Mutations in a helical minibinder against a cyclin N-terminal domain-containing protein

The surface that the binder covers is a mostly helical face of a cyclin N-terminal domain-containing protein from Amniota, where leucine, isoleucine and phenylalanine side chains lie among charged, largely basic residues. The binder is a 68-residue miniprotein that meets it with two helices and the loop between them. All structures here are computed, and effects on binding are estimated from the modelled interfaces rather than measured.

Target sequence: MNETFKEKFPHIKLTLSKIRSSQCTCLISLLSLKREMRKLAQEECGFEEPTVAMAFVYFEKLALKGKLNKQNRKLCAGACVLLAAKIGSDLRKHEVKHLIDKLEEKFRLNRRELIAFEFPVLVALEFALHLPEHEVMPHYRRLIQNS

Starting binder sequence: MSKKRIIKRIKSAIKIVLMILDDIETIFGDDDDDDDDEDEEDKDFLKEPINKALKPFRKLLKEVEEDQ

Structure prediction before any mutation:
């Protein structure tokens, strides 16, 4: 039993939220965090709109699966950006570290907790990070329209 | 589903998992931390479920490729 590890990473397990009656409200309440995800990924790190759109789809899937709560949503958002960047931008090691630095700075995340969250998020997304075009395109169109 | 598409999906899953393992090594091993034993315990805890997920993916990939 890893009692000490649980004390260090209290948010490593994703927990269910109350999602049945508030799924639309949950997504609306996350709009400000999605805006910050875009600012960080696109304006701070230079990722292209398709990568940002993928991060949004991952994040919304987590919300709809009931995996987000007030305590973990920034960590989940950061993990979604990291995973999307890896899939969409073919990052080198120094670029990954730069992204982690920016997530730590702008989202006020602990980098060890952030990295601890990547695999649980991947599992929650069922390893389906290469999204079909029809899931990404609506988010991509909104990003281009608002640019 | 075609054999080529199945192989591509398995290889993609393995690649993603390996990138996450690299992040763990980078963050827990690349820092100038004084406490190597604590980092090793944390790395082991994080890596265990990941390595468990890799084994079936690698086994399945080999089986599909050997049927060629």
């Amino acid at each position: 039993m890893n009692e000490t590890f649980k004390e260090k990473f209290p948010h490593i397990k994703l927990t269910l939220s109350k999602i049945r009656s508030s799924q639309c409200t949950c997504l609306i309440s996350l709009l400000s965090l999605k805006r910050e995800m875009r600012k960080l990924a696109q304006e701070e790190c230079g990722f292209e709109e398709p990568t940002v759109a993928m991060a949004f789809v991952y994040f919304e899937k987590l919300a709809l699966k009931g995996k987000l709560n007030k305590q973990n949503r920034k960590l989940c958002a950061g993990a979604c950006v990291l995973l999307a960047a890896k899939i969409g931008s073919d990052l080198r090691k120094h670029e990954v570290k730069h992204l982690i630095d920016k997530l730590e700075e702008k989202f006020r995340l602990n980098r060890r907790e952030l990295i601890a969250f990547e695999f649980p998020v991947l599992v929650a997304l069922e390893f389906a990070l290469h999204l079909p075009e029809h899931e990404v395109m609506p988010h991509y169109r909104r990003l281009i329209q608002n640019s | 589903m075609s054999k080529k598409r199945i192989i591509k999906r398995i290889k993609s899953a393995i690649k993603i998992v390996l990138m996450i393992l690299d992040d763990i090594e980078t963050i827990f091993g690349d820092d100038d931390d004084d406490d190597d034993d604590e980092d090793e315990e944390d790395k082991d805890f994080l890596k265990e479920p990941i390595n468990k997920a890799l084994k079936p993916f690698r086994k399945l990939l080999k089986e599909v490729e050997e049927d060629q």

In the starting model, binder helix 1 sets I16, V17 and I20 against nonpolar target residues including I87, F119, L122 and F127, while helix 2 covers target F5, A116, F119 and F127. Binder D23, D30 and D39 pair with target K86, K97 and R112, respectively. Each mutant is compared with the parent sequence, meaning the best design up to that point. All mutations are in the binder, and target residues are labelled as such.

1. M19L/I20F/D39F alters a methionine resting on target K86, an isoleucine set among target L83, E118, F119 and L122, and an aspartate paired with target R112. The combination is predicted to be severely damaging. No reliable complex emerges. Crowding by the ring at position 20 and loss of the salt bridge are both plausible causes, but they cannot be separated.

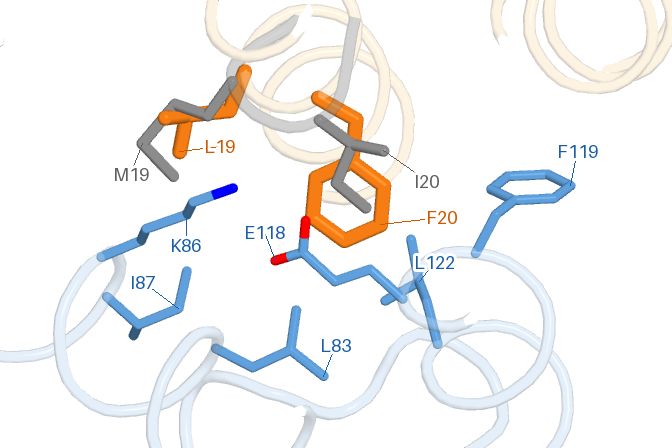
I20F and M19L near target L83, K86, F119 and L122, with old side chains in gray, new ones in orange and target residues in blue. Here and below, any dashes link polar atoms that lie close in one sampled model; some don't hold up in repeat predictions, and the text doesn't count them.

2. F28W enlarges a helix 1 aromatic residue that lies against target F9 and R112. This mutation is predicted to be advantageous and enters the parent sequence. Tryptophan keeps both partners, reaches target I115 and adds a backbone hydrogen bond with target R112, while binder I27 gains contact with target K97. The broader ring probably fills this part of the interface more completely.

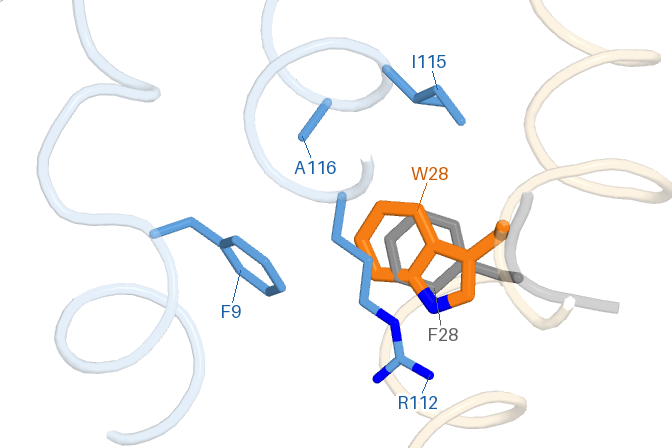
F28W with target F9, R112, I115 and A116.

3. In I20H/D30E/P56A, the original I20 touches target E118, D30 forms a salt bridge with target K97, and P56 has no lasting partner. The mutant is predicted to be damaging. H20 contacts target I115 and F119 and hydrogen-bonds to target E118, and E30 retains the salt bridge, but binder D23 loses its packing against target I115. Burying a polar imidazole may cost more than its hydrogen bond repays, although that mutation is not tested alone.

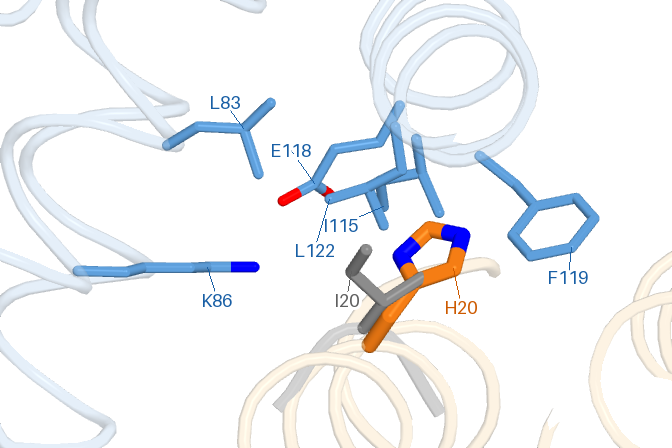
I20H among target L83, I115, E118, F119 and L122.

4. D39P/D42G/I50R replaces helix 2 aspartates paired with target R112 and K8, along with an isoleucine lying on target F119. Together these are predicted to be highly damaging, and the binder cannot be placed with confidence. Several explanations fit: proline and glycine tend to destabilize helices, neither can form a salt bridge, and arginine brings charge to a nonpolar contact.

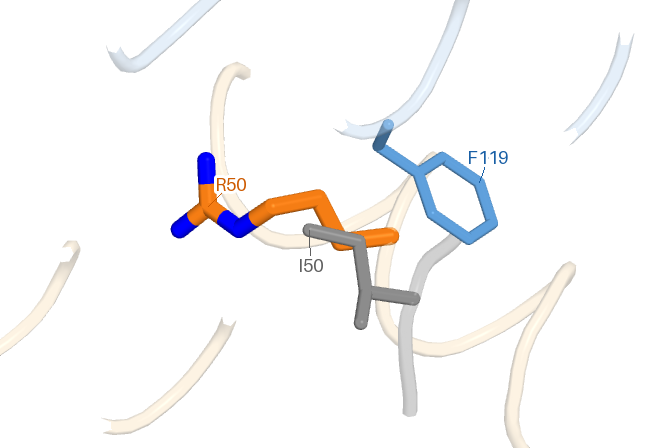
I50R beside target F119, with the mutant laid onto the pose of the parent sequence.

5. A53N exchanges a small helix 2 side chain facing target F119 for an amide. On its own, it is predicted to be strongly damaging. With no dependable binding mode to inspect, the likeliest inference is that the helix lies too close to the target here to accept a larger, polar group.

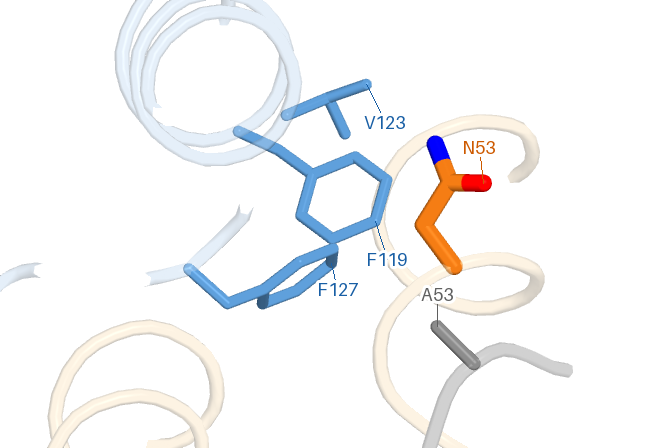
A53N, superimposed on the pose of the parent sequence, near target F119, V123 and F127.

6. R5E/K8R/T26M changes helix 1, where R5 has no stable contact, K8 grazes target H130 and T26 grazes target K93. The set is predicted to be advantageous and is carried forward alongside F28W. R8 now lies against target H130 and M26 against target K97. Binder S12 and I27 gain packing with target H130 and R112, respectively, though binder D22 loses a salt bridge to target K93. The longer side chains may extend the covered surface, but no single mutation can be credited.

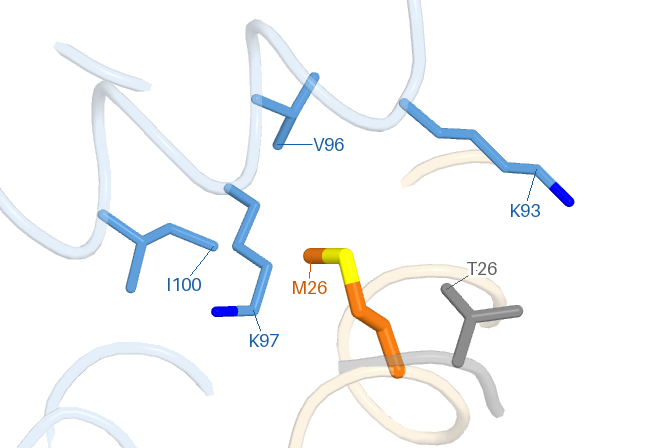
T26M with target K93, V96, K97 and I100.

7. K15R/P49Y/A53L affects a lysine paired with target D90, a proline at the edge of target F119, and the alanine resting on that same ring. The result is predicted to be very damaging. Y49 reaches target F5 and F119, and L53 stays on the latter, but R15 loses the salt bridge and only brushes target K86 and I87. Binder S12 and I16 also lose packing. Added bulk on helix 2 may displace helix 1, a reading consistent with A53N.

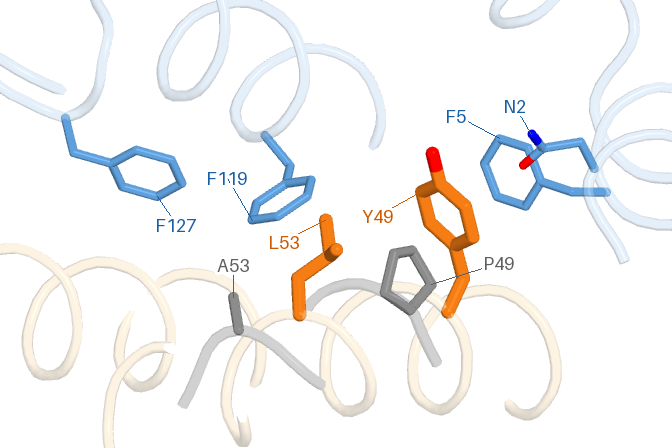
P49Y and A53L with target N2, F5, F119 and F127.

8. I20K/D39E/F45Y substitutes the isoleucine against target E118 and F119, the aspartate paired with target R112, and a phenylalanine on target F5. This mutant is predicted to be severely damaging and yields no trustworthy pose. A charge in the largely nonpolar surroundings of position 20 is the most obvious suspect, although the two more conservative mutations may contribute.

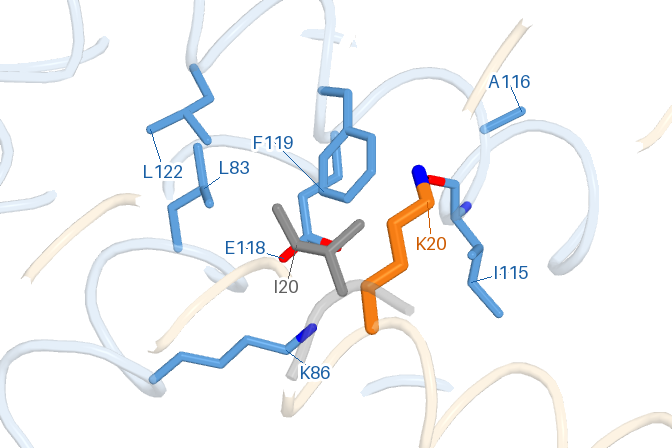
I20K among target L83, K86, E118, F119 and L122.

9. P49R replaces only the proline that skims target F119. It is predicted to be damaging. Arginine finds no lasting partner, and binder I24 settles against target I115. These contacts do not explain the loss; proline may help shape helix 2 to suit this surface.

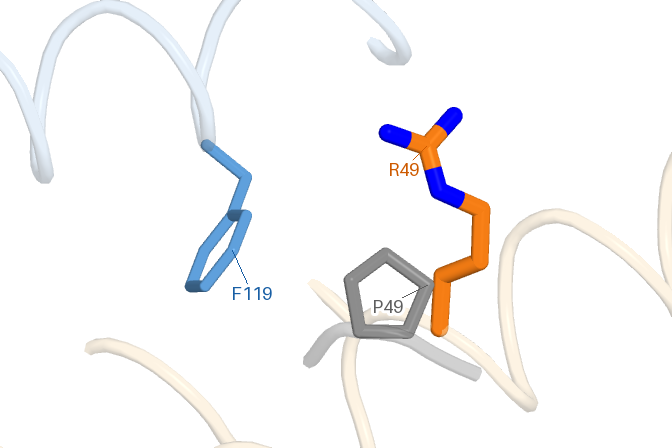
P49R beside target F119.

10. In R9G/F45Y/L46F, the outgoing R9 lightly touches target H130, F45 lies on target F5, and L46 lies on target A116. The combination is predicted to be damaging. Neither G9 nor Y45 holds a target contact, whereas F46 remains on target A116. Glycine may loosen helix 1, or the ring at position 46 may fit less well than leucine.

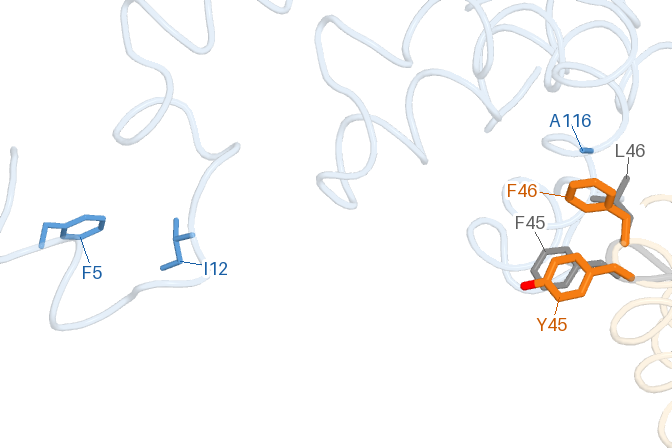
L46F and F45Y with target F5, I12 and A116.

11. M19L/E41K/F57L changes the methionine on target K86, a glutamate with no steady partner, and a phenylalanine on target F127. These mutations are predicted to be tolerated, with essentially no net change, and are not retained. L19 keeps its contact, L57 nearly loses its own, and binder S12 releases target H130. New packing of binder A13 against target F127 and binder I20 against target L122 may compensate.

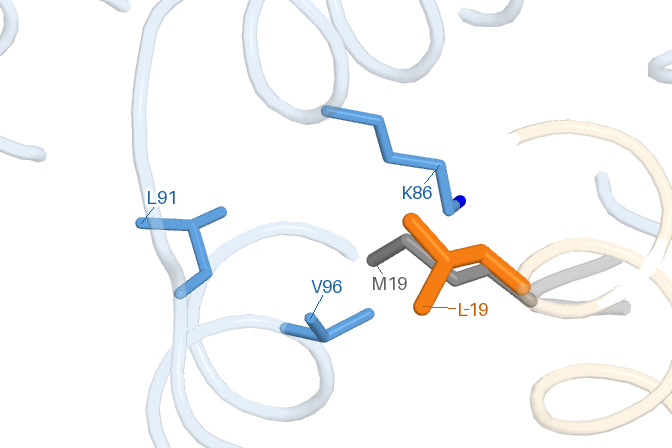
M19L with target K86, L91 and V96.

12. D22E/D42E/I50L makes conservative exchanges where D22 brushes target K93, D42 touches target F5 and pairs with target K8, and I50 rests on target F119. The mutant is predicted to be tolerated but neutral, so the parent sequence stands. E22 has no stable contact, E42 switches its salt bridge to target R112, and L50 stays on target F119. Preserving charge and nonpolar character probably lets the local gains and losses balance.

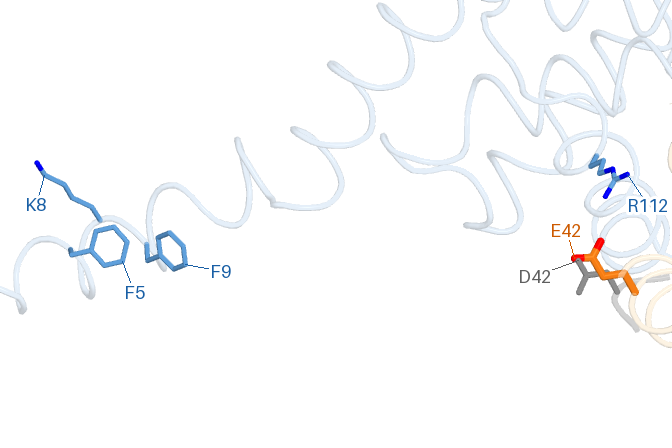
D42E with target F5, K8, F9 and R112.

13. R8Y/R9W/E41L replaces R8, which lies against target H130, R9, which only grazes it, and E41, which has no regular partner. The set is predicted to be tolerated, without a clear gain, and is not adopted. Both aromatic rings meet target H130, while L41 remains unengaged. This end of the interface appears to accept quite different large side chains.

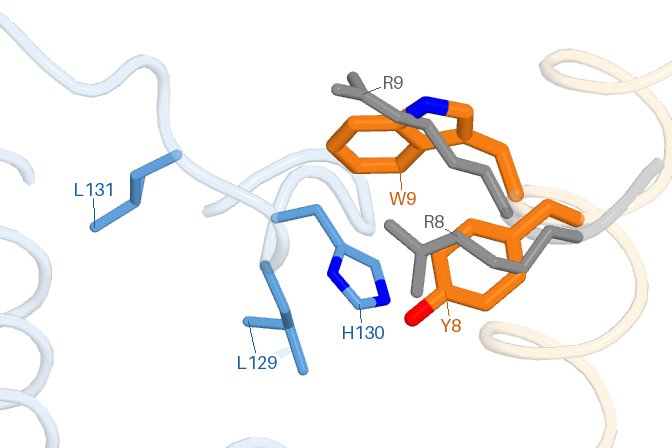
R9W and R8Y with target L129, H130 and L131.

14. I16K/E38R/D39E alters an isoleucine nestled among target K86, I87, L122 and L129, and acidic residues paired with target K8 and R112. The outcome is predicted to be highly damaging, with no convincing placement of the binder. Lysine would carry charge into a mostly hydrophobic site, and R38 could repel target K8. Either may be responsible, and an effect of D39E cannot be excluded.

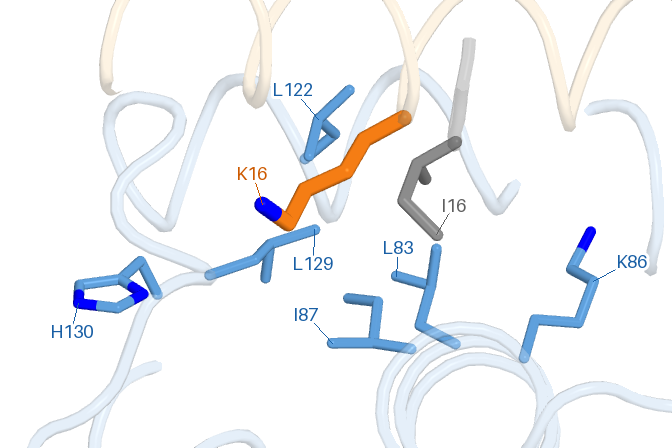
I16K among target K86, I87, L122 and L129.

15. I24M changes a helix 1 residue in only marginal contact with target I115. This single mutation is predicted to be strongly damaging. Methionine makes fuller contact with target I115, so the contacts alone do not account for the result. The branched isoleucine may instead support the binder's own packing or the spacing of its helices.

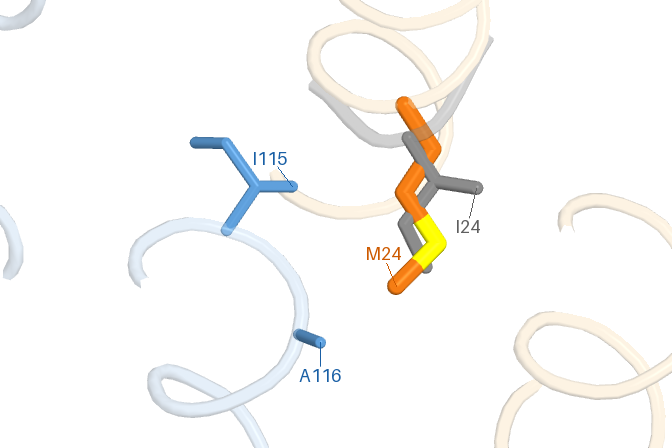
I24M with target I115 and A116.

16. A13V/D30E/F45R replaces an alanine without a steady contact, the loop aspartate paired with target K97, and the phenylalanine on target F5. The mutant is predicted to be advantageous and becomes the parent sequence. V13 reaches target F127, and E30 forms salt bridges with both target K97 and R111. R45 has no lasting partner, and binder S12 loses its packing against target H130. The gains at positions 13 and 30 plausibly outweigh these losses, although neither is isolated and D30E also occurs in the unfavorable mutant 3.

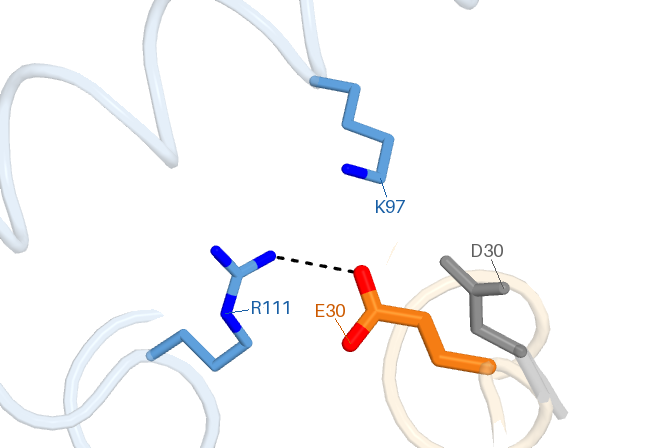
D30E with target K97 and R111.

The best design overall is mutant 16, which carries R5E/K8R/A13V/T26M/F28W/D30E/F45R. It is predicted to be far better than the starting binder, and its interface is modelled with confidence.

Final binder sequence: MSKKEIIRRIKSVIKIVLMILDDIEMIWGEDDDDDDDEDEEDKDRLKEPINKALKPFRKLLKEVEEDQ

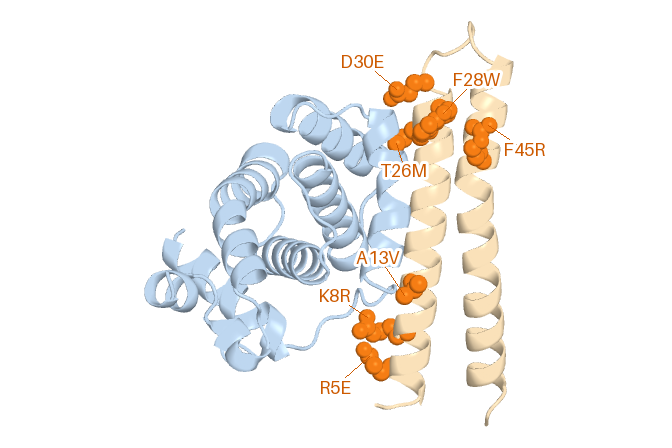
The whole final complex, with the target in pale blue, the binder in pale orange and side chains that differ from the start as orange spheres.

Against this target, the predictions favor a closely fitted nonpolar core. On binder helix 1, I16 meets target I87 and L129, I20 meets target E118 and F119, and V13 meets target F127. Further along, M26 and I27 cover target K97, I100, R111 and R112, and a broad aromatic at position 28 lies on target R112 and I115; F28W is the only gain traced to a single mutation. Helix 2 supplies L46 against target A116, I50 and the small A53 against target F119, and F57 against target F127. Around this core, the models favor acidic residues facing basic ones: D23 with target K86, E30 with target K97 and R111, and D39 with target R112.

The predictions leave room, in the combinations tried, for leucine at binder positions 19, 50 and 57 and aromatics at 8 and 9, and they do not require an aromatic at 45. They favor keeping I24, P49 and A53, each of which fares worse with the single mutation tested. On the less direct evidence of combined mutations, they also favor avoiding positive charge at 16, 20 and 50, polar or bulky rings at 20, new glycines or prolines within the helices, and loss of the acidic partners of the target's lysines and arginines.